Interviewer: The target is a photolyase/cryptochrome alpha/beta domain-containing protein from Cyanophyceae, with this sequence: MMNILWFRRDLRLNDNESVTLATANNACVLPCFIIDPWFYQQPDIGRARVRFLFESLENLDSNLRQRGSQLYLFEGNSVDLLQTLTRELLQQGIRPKLFFNRDVQVEYGIERDRTIIDFYRQLNLECHLGLSSFLQTEDCRDSWYGEYYTYQRQPLYQASTHINTPQMSLNLPQLTFDELKQKYSQFWQEDSKYFTGGESSAK

The starting design is a 77-residue minibinder: SRRLYLRYERRAARLHRRYLRGPSEEPLEQLEETLEEIEEKAEKAEGKAKLYLEAAVDTYESVINNVRNDLEERANQ

Where do they meet?

Designer: The binder's first helix lies against target residues including V104, L131, F134 and L135. Its third helix runs along the target helix bearing E107, I110, R114, I117 and R121, and reaches strand residues R102, H128 and L129. All the structures and binding outcomes here come from computation, and none is measured. Each candidate is compared with the parent, the best design up to that point.

Interviewer: What happens with R to N at position 21 of the binder?

Designer: R21, in the first helix, only grazes the target's Q154. The swap is computed to be neutral, so the parent stays. N21 has no lasting target contact, and in this pose the arginine probably has little to lose.

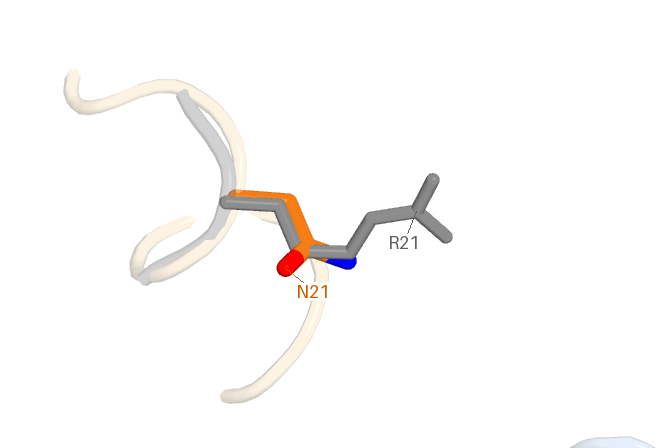
R to N at position 21, with the old binder overlaid on the new pose and no target residue near enough to draw; close-ups show old side chains in gray, new ones in orange and target residues in blue. Throughout, dashed lines are the polar contacts of just the one model drawn; some don't hold up in repeat predictions, and the text doesn't count them.

Interviewer: And D to N at position 58?

Designer: D58, in the third helix, forms a salt bridge with the target's R114 and rests against I117. This candidate is expected to be a much weaker binder and is dropped. It cannot be placed reliably on the target. Asparagine keeps the size but removes the charge, which suggests that this arginine-rich patch needs an acid.

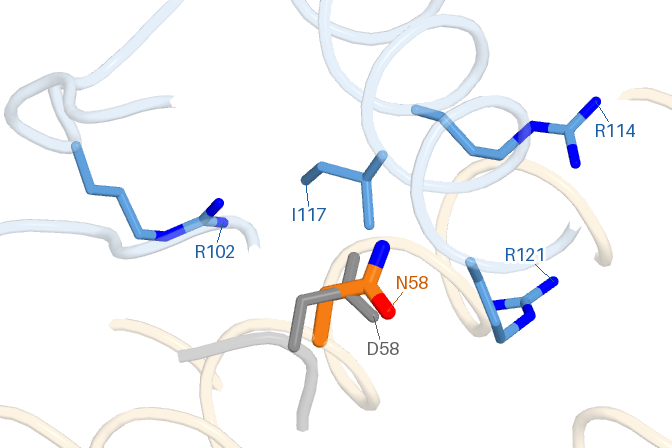
D to N at position 58, with target residues R102, R114, I117 and R121.

Interviewer: What about R to M at position 2?

Designer: R2, at the start of the first helix, touches the target's V104 and hydrogen-bonds to the backbone of Q105. The swap is computed to be strongly unfavorable, and the parent stands. No trustworthy pose emerges. Methionine is long and flexible but cannot donate that hydrogen bond, a plausible cause.

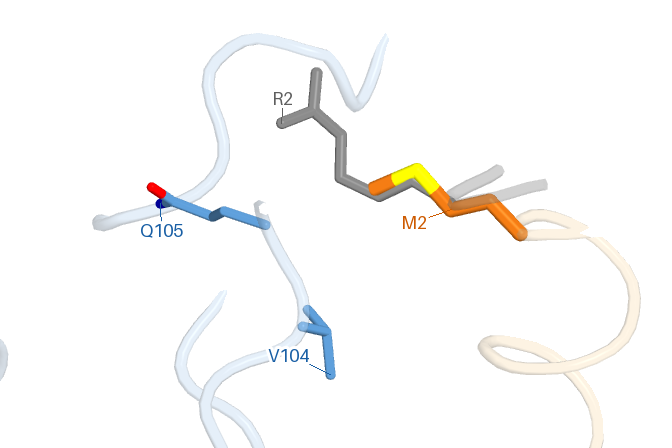
R to M at position 2, with target residues V104 and Q105.

Interviewer: How does D to Q at position 58 fare?

Designer: It replaces the same aspartate, paired with R114 and touching I117. The candidate is expected to be a weaker binder and is set aside. Q58 still meets I117, but the salt bridge is gone, the pose shifts, and the binder's E54 loses a backbone hydrogen bond with R114. Both neutral amides fall short, pointing again to charge.

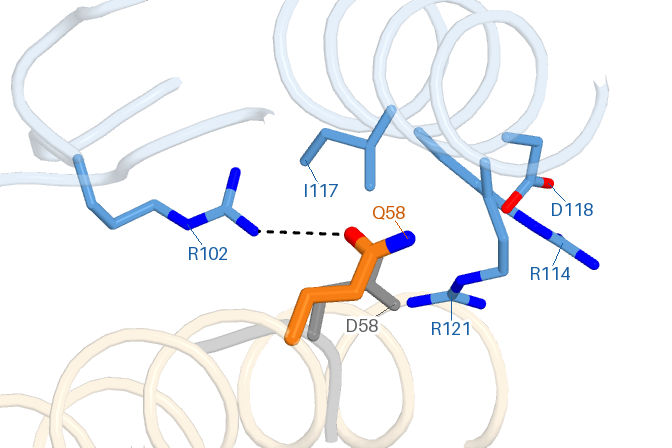
D to Q at position 58, with target residues R102, R114, I117, D118 and R121.

Interviewer: Take R to K at position 3.

Designer: R3, in the first helix, has no persistent contact with the target. Predicted binding is essentially unchanged, as is the parent. K3 finds no partner either, and exchanging two positive side chains outside the interface presumably matters little.

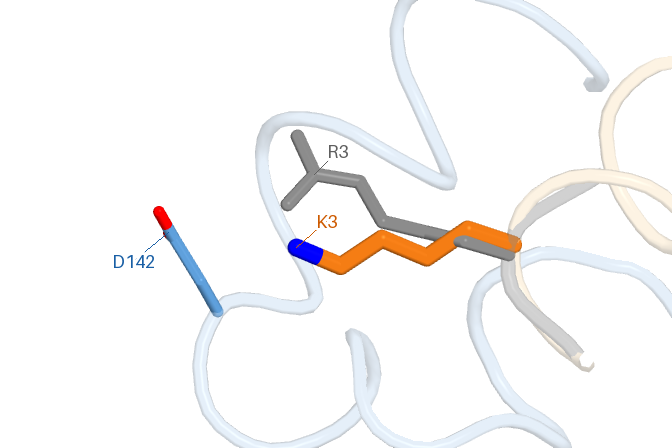
R to K at position 3, with target residue D142.

Interviewer: And E to L at position 9?

Designer: E9, in the first helix, lies against the target's L131. This swap is computed to be favorable, and the candidate becomes the parent. L9 contacts R102 and L135 in a shifted pose. The binder's Y5 moves from V104 to I110, L6 takes up V104, and A12 reaches L131, although E54 loses its backbone bond with R114. Leucine likely suits this largely nonpolar surface better than a carboxylate, which is costly to take out of water.

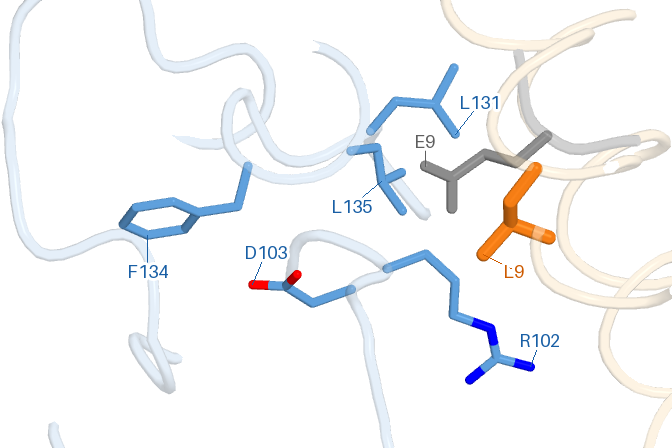
E to L at position 9, with target residues R102, D103, L131, F134 and L135.

Interviewer: What does R to F at position 21 do?

Designer: In the new parent, R21 leans on the target's Y151 and hydrogen-bonds to the backbones of Y151 and Q154. A much weaker binder is expected, so the swap is discarded. The complex has no dependable pose. Phenylalanine cannot make those bonds, which may explain it. Asparagine is tolerated here in the starting design, but it is polar and replaces a less engaged arginine.

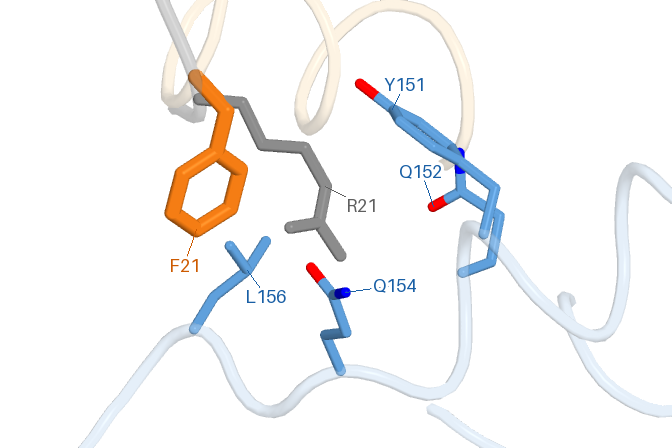
R to F at position 21, with the variant overlaid on the parent's pose and target residues Y151, Q152, Q154 and L156.

Interviewer: How about L to V at position 6?

Designer: L6, in the first helix, now sits against the target's V104. The candidate is expected to be a stronger binder and takes over as parent, carrying L9 along. V6 keeps the V104 contact, and the binder's Y5 gains a hydrogen bond to the backbone of D103. The shorter side chain may let the helix settle where that bond can form.

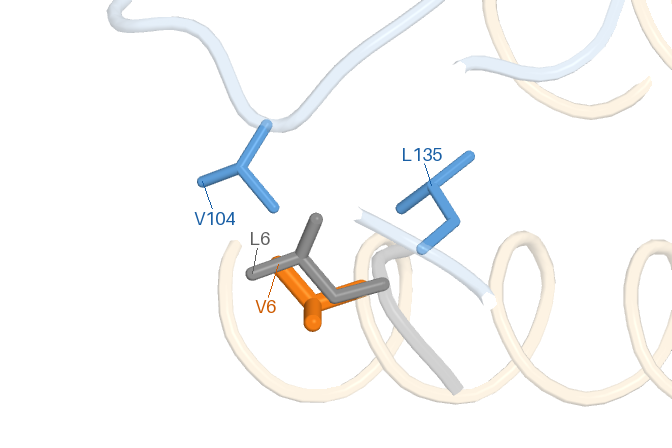
L to V at position 6, with target residues V104 and L135.

Interviewer: Consider T to I at position 59.

Designer: T59, in the third helix, touches the target's R102 and hydrogen-bonds to it. The change is computed to be highly unfavorable and is not kept. I59 contacts R102, L129 and L131, but has no hydroxyl for the bond. The binder's Y5, L9 and A12 also lose their contacts with D103, R102 and L131, respectively. The added nonpolar contact apparently cannot make up for those losses.

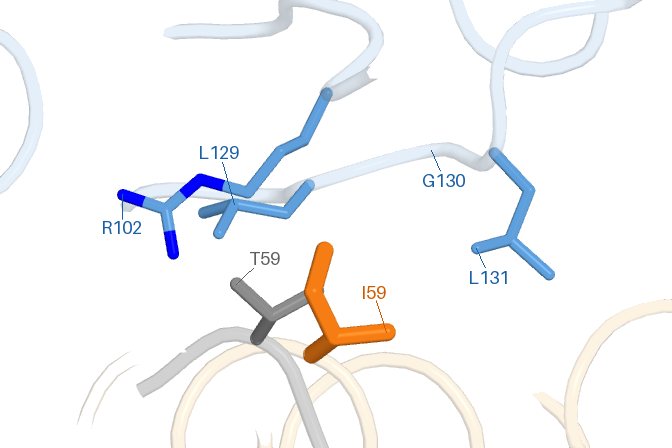
T to I at position 59, with target residues R102, L129, G130 and L131.

Interviewer: And L to F at position 51?

Designer: L51, in the third helix, nestles against the target's E107, I110 and E111. This candidate is expected to be a far weaker binder, leaving the parent in place. F51 touches the same residues, but the pose moves. The binder's V6 and L9 leave V104 and L135 for F134, and Y5 bonds to R102 instead of D103. The ring probably needs more room than the parent's arrangement allows.

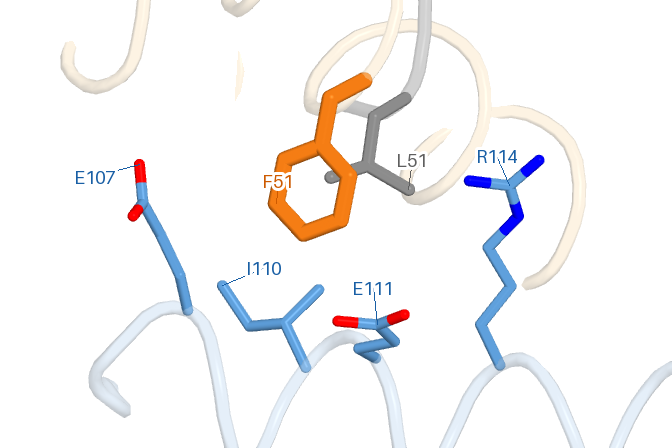
L to F at position 51, with target residues E107, I110, E111 and R114.

Interviewer: What comes of R to Y at position 2?

Designer: R2 still hydrogen-bonds to the target's Q105 backbone. The swap is computed to be unfavorable, so arginine stays. Y2 merely brushes V104 and Q105. Tyrosine has a hydroxyl, but its rigid ring seemingly cannot position it to take over the bond.

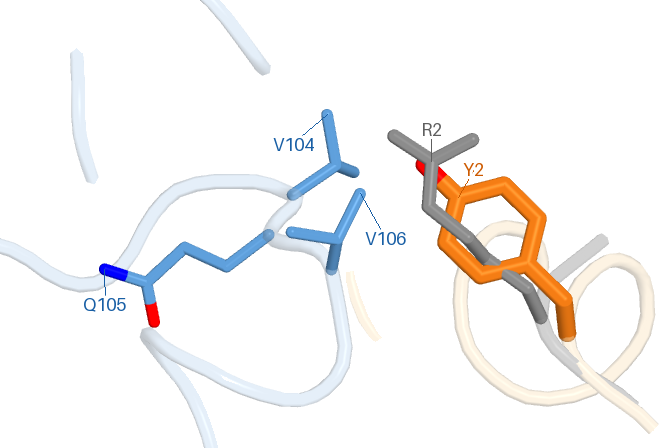
R to Y at position 2, with target residues V104, Q105 and V106.

Interviewer: What about V to A at position 67?

Designer: V67, in the third helix, makes no consistent target contact. The result is expected to be a stronger binder and becomes the parent, with V6 and L9 retained. A67 stays off the target too, but its neighbor N66 recovers the hydrogen bond to the target's H128 seen in the starting design. Alanine favors helices more than valine does and may steady this stretch, though that explanation is indirect.

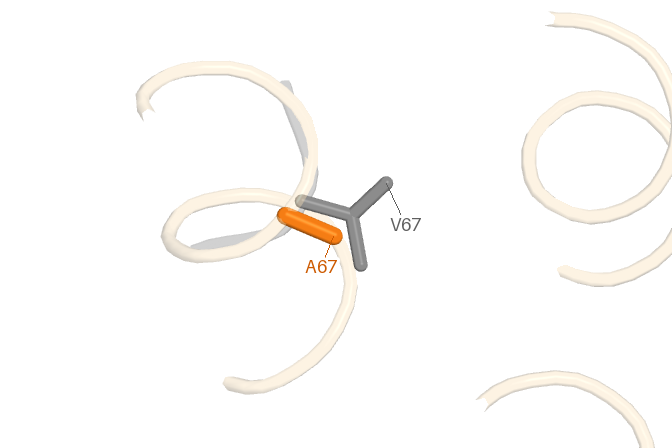
V to A at position 67, with no target residue near enough to draw.

Interviewer: And R to Y at position 17?

Designer: In this parent, R17 of the first helix forms a salt bridge with the target's D15, hydrogen-bonds to Q152, and touches Q136 and L156. The swap is computed to be very unfavorable and is rejected. Y17 meets L135, C140, W144 and L156, but both polar links vanish. The binder's R2 loses Q105, A12 loses L131, and L9 slides from L135 to F134. Arginine's charge and reach likely hold this helix in place.

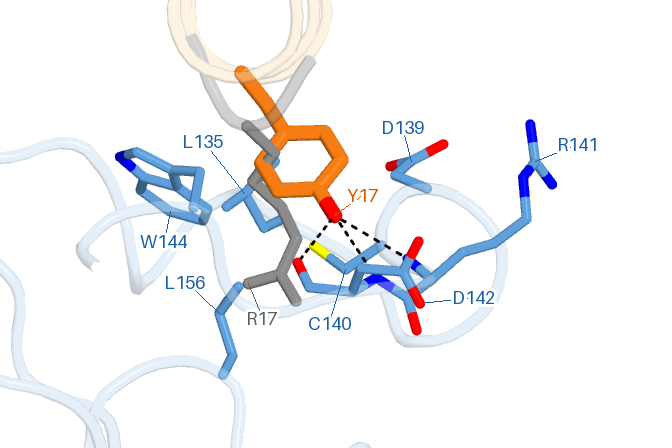
R to Y at position 17, with target residues L135, D139, C140, R141, D142, W144 and L156.

Interviewer: How does A to T at position 13 compare?

Designer: A13, in the first helix, lightly touches the target's L131, L135 and Q136. The candidate is expected to bind about as well as the parent, which is retained. T13 sits more firmly against L135 and Q136, while the binder's H16 loses contact with L131. The gain and loss may cancel.

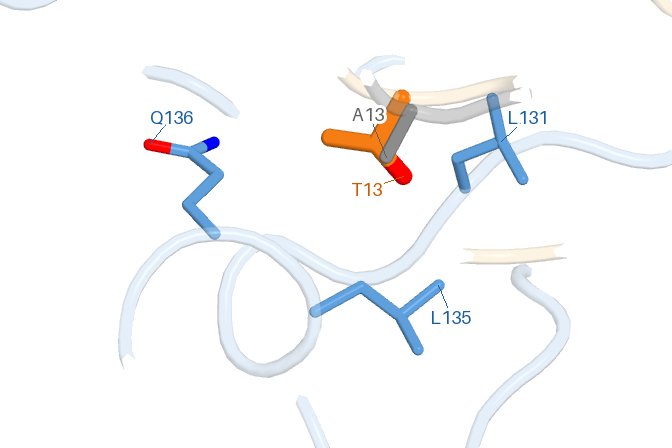
A to T at position 13, with target residues L131, L135 and Q136.

Interviewer: Take R to H at position 17.

Designer: That replaces the arginine linked to the target's D15 and Q152. A weaker binder is expected, and R17 remains. H17 touches L135 and R153 but makes neither link. As with tyrosine, the first helix turns to F134 and R2 loses its bond. Histidine is probably too short, and too seldom charged, to stand in.

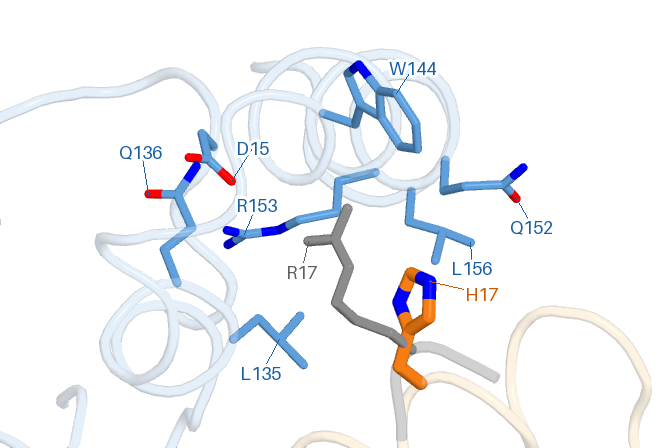
R to H at position 17, with target residues D15, L135, Q136, W144, Q152, R153 and L156.

Interviewer: And R to Q at position 2?

Designer: R2's contact is its hydrogen bond to the target's Q105 backbone. This swap is computed to make no real difference, so the parent holds. Q2 makes that bond too. Set beside methionine and tyrosine, it suggests that a flexible hydrogen-bond donor matters more here than positive charge.

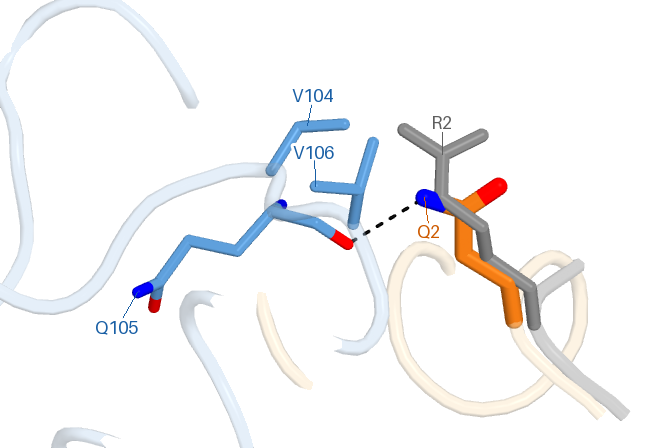
R to Q at position 2, with target residues V104, Q105 and V106.

Interviewer: What happens with A to V at position 55?

Designer: A55, in the third helix, sits against the target's I110, and its backbone hydrogen-bonds to R102. The swap is computed to be sharply unfavorable and is not adopted. V55 keeps both contacts, but the pose shifts. The binder's R2, Y5 and V6 lose Q105, I110 and V104, respectively, while Y5, V6 and L9 move onto F134. With the backbone so near the target, a branched side chain probably has too little space.

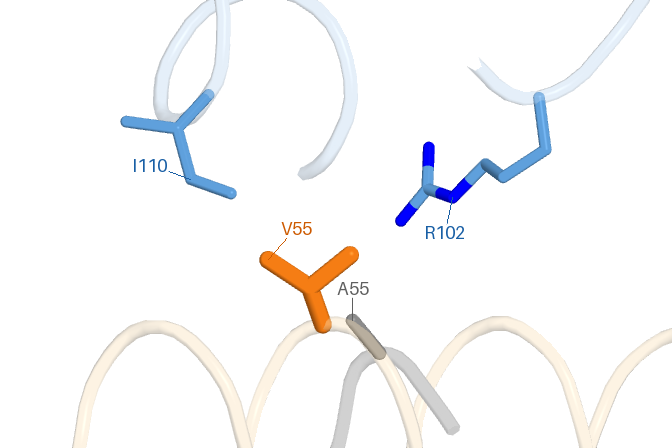
A to V at position 55, with target residues R102 and I110.

Interviewer: Which design comes out best overall?

Designer: The one combining L to V at position 6, E to L at position 9 and V to A at position 67. It is expected to be a far stronger binder than the starting design, and its interface is predicted with confidence. Its sequence is: SRRLYVRYLRRAARLHRRYLRGPSEEPLEQLEETLEEIEEKAEKAEGKAKLYLEAAVDTYESVINNARNDLEERANQ

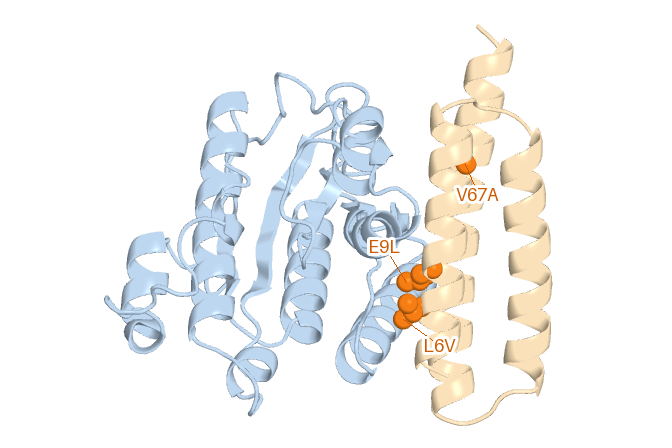
The whole final complex, with the target in pale blue, the binder in pale orange, and side chains that differ from the start as orange spheres.

Interviewer: So what does this target want from a binder?

Designer: On the first helix, the predictions favor modest nonpolar side chains, V6 against the target's V104 and L9 against L135. Polar anchors flank them: arginine or glutamine at position 2 for the Q105 backbone, and R17 for D15 and Q152.

On the third helix, they favor an acid at position 58, facing the target's R114 and R121, and threonine at 59 for R102. They also favor leucine at 51 and alanine at 55 beside I110, with alanine at 67 just outside the interface. The binder's K48, E54 and E61 add modelled salt bridges to E107, R114 and R121, though no swap tests them.

The predictions argue against neutralizing position 58, adding bulk at 51 or 55, putting rings at 2, 17 or 21, and trading a hydrogen bond for nonpolar contact. Touching more of the target is not enough, since several candidates expected to be weaker binders gain contacts with F134 while losing those that seem to hold the first helix in place.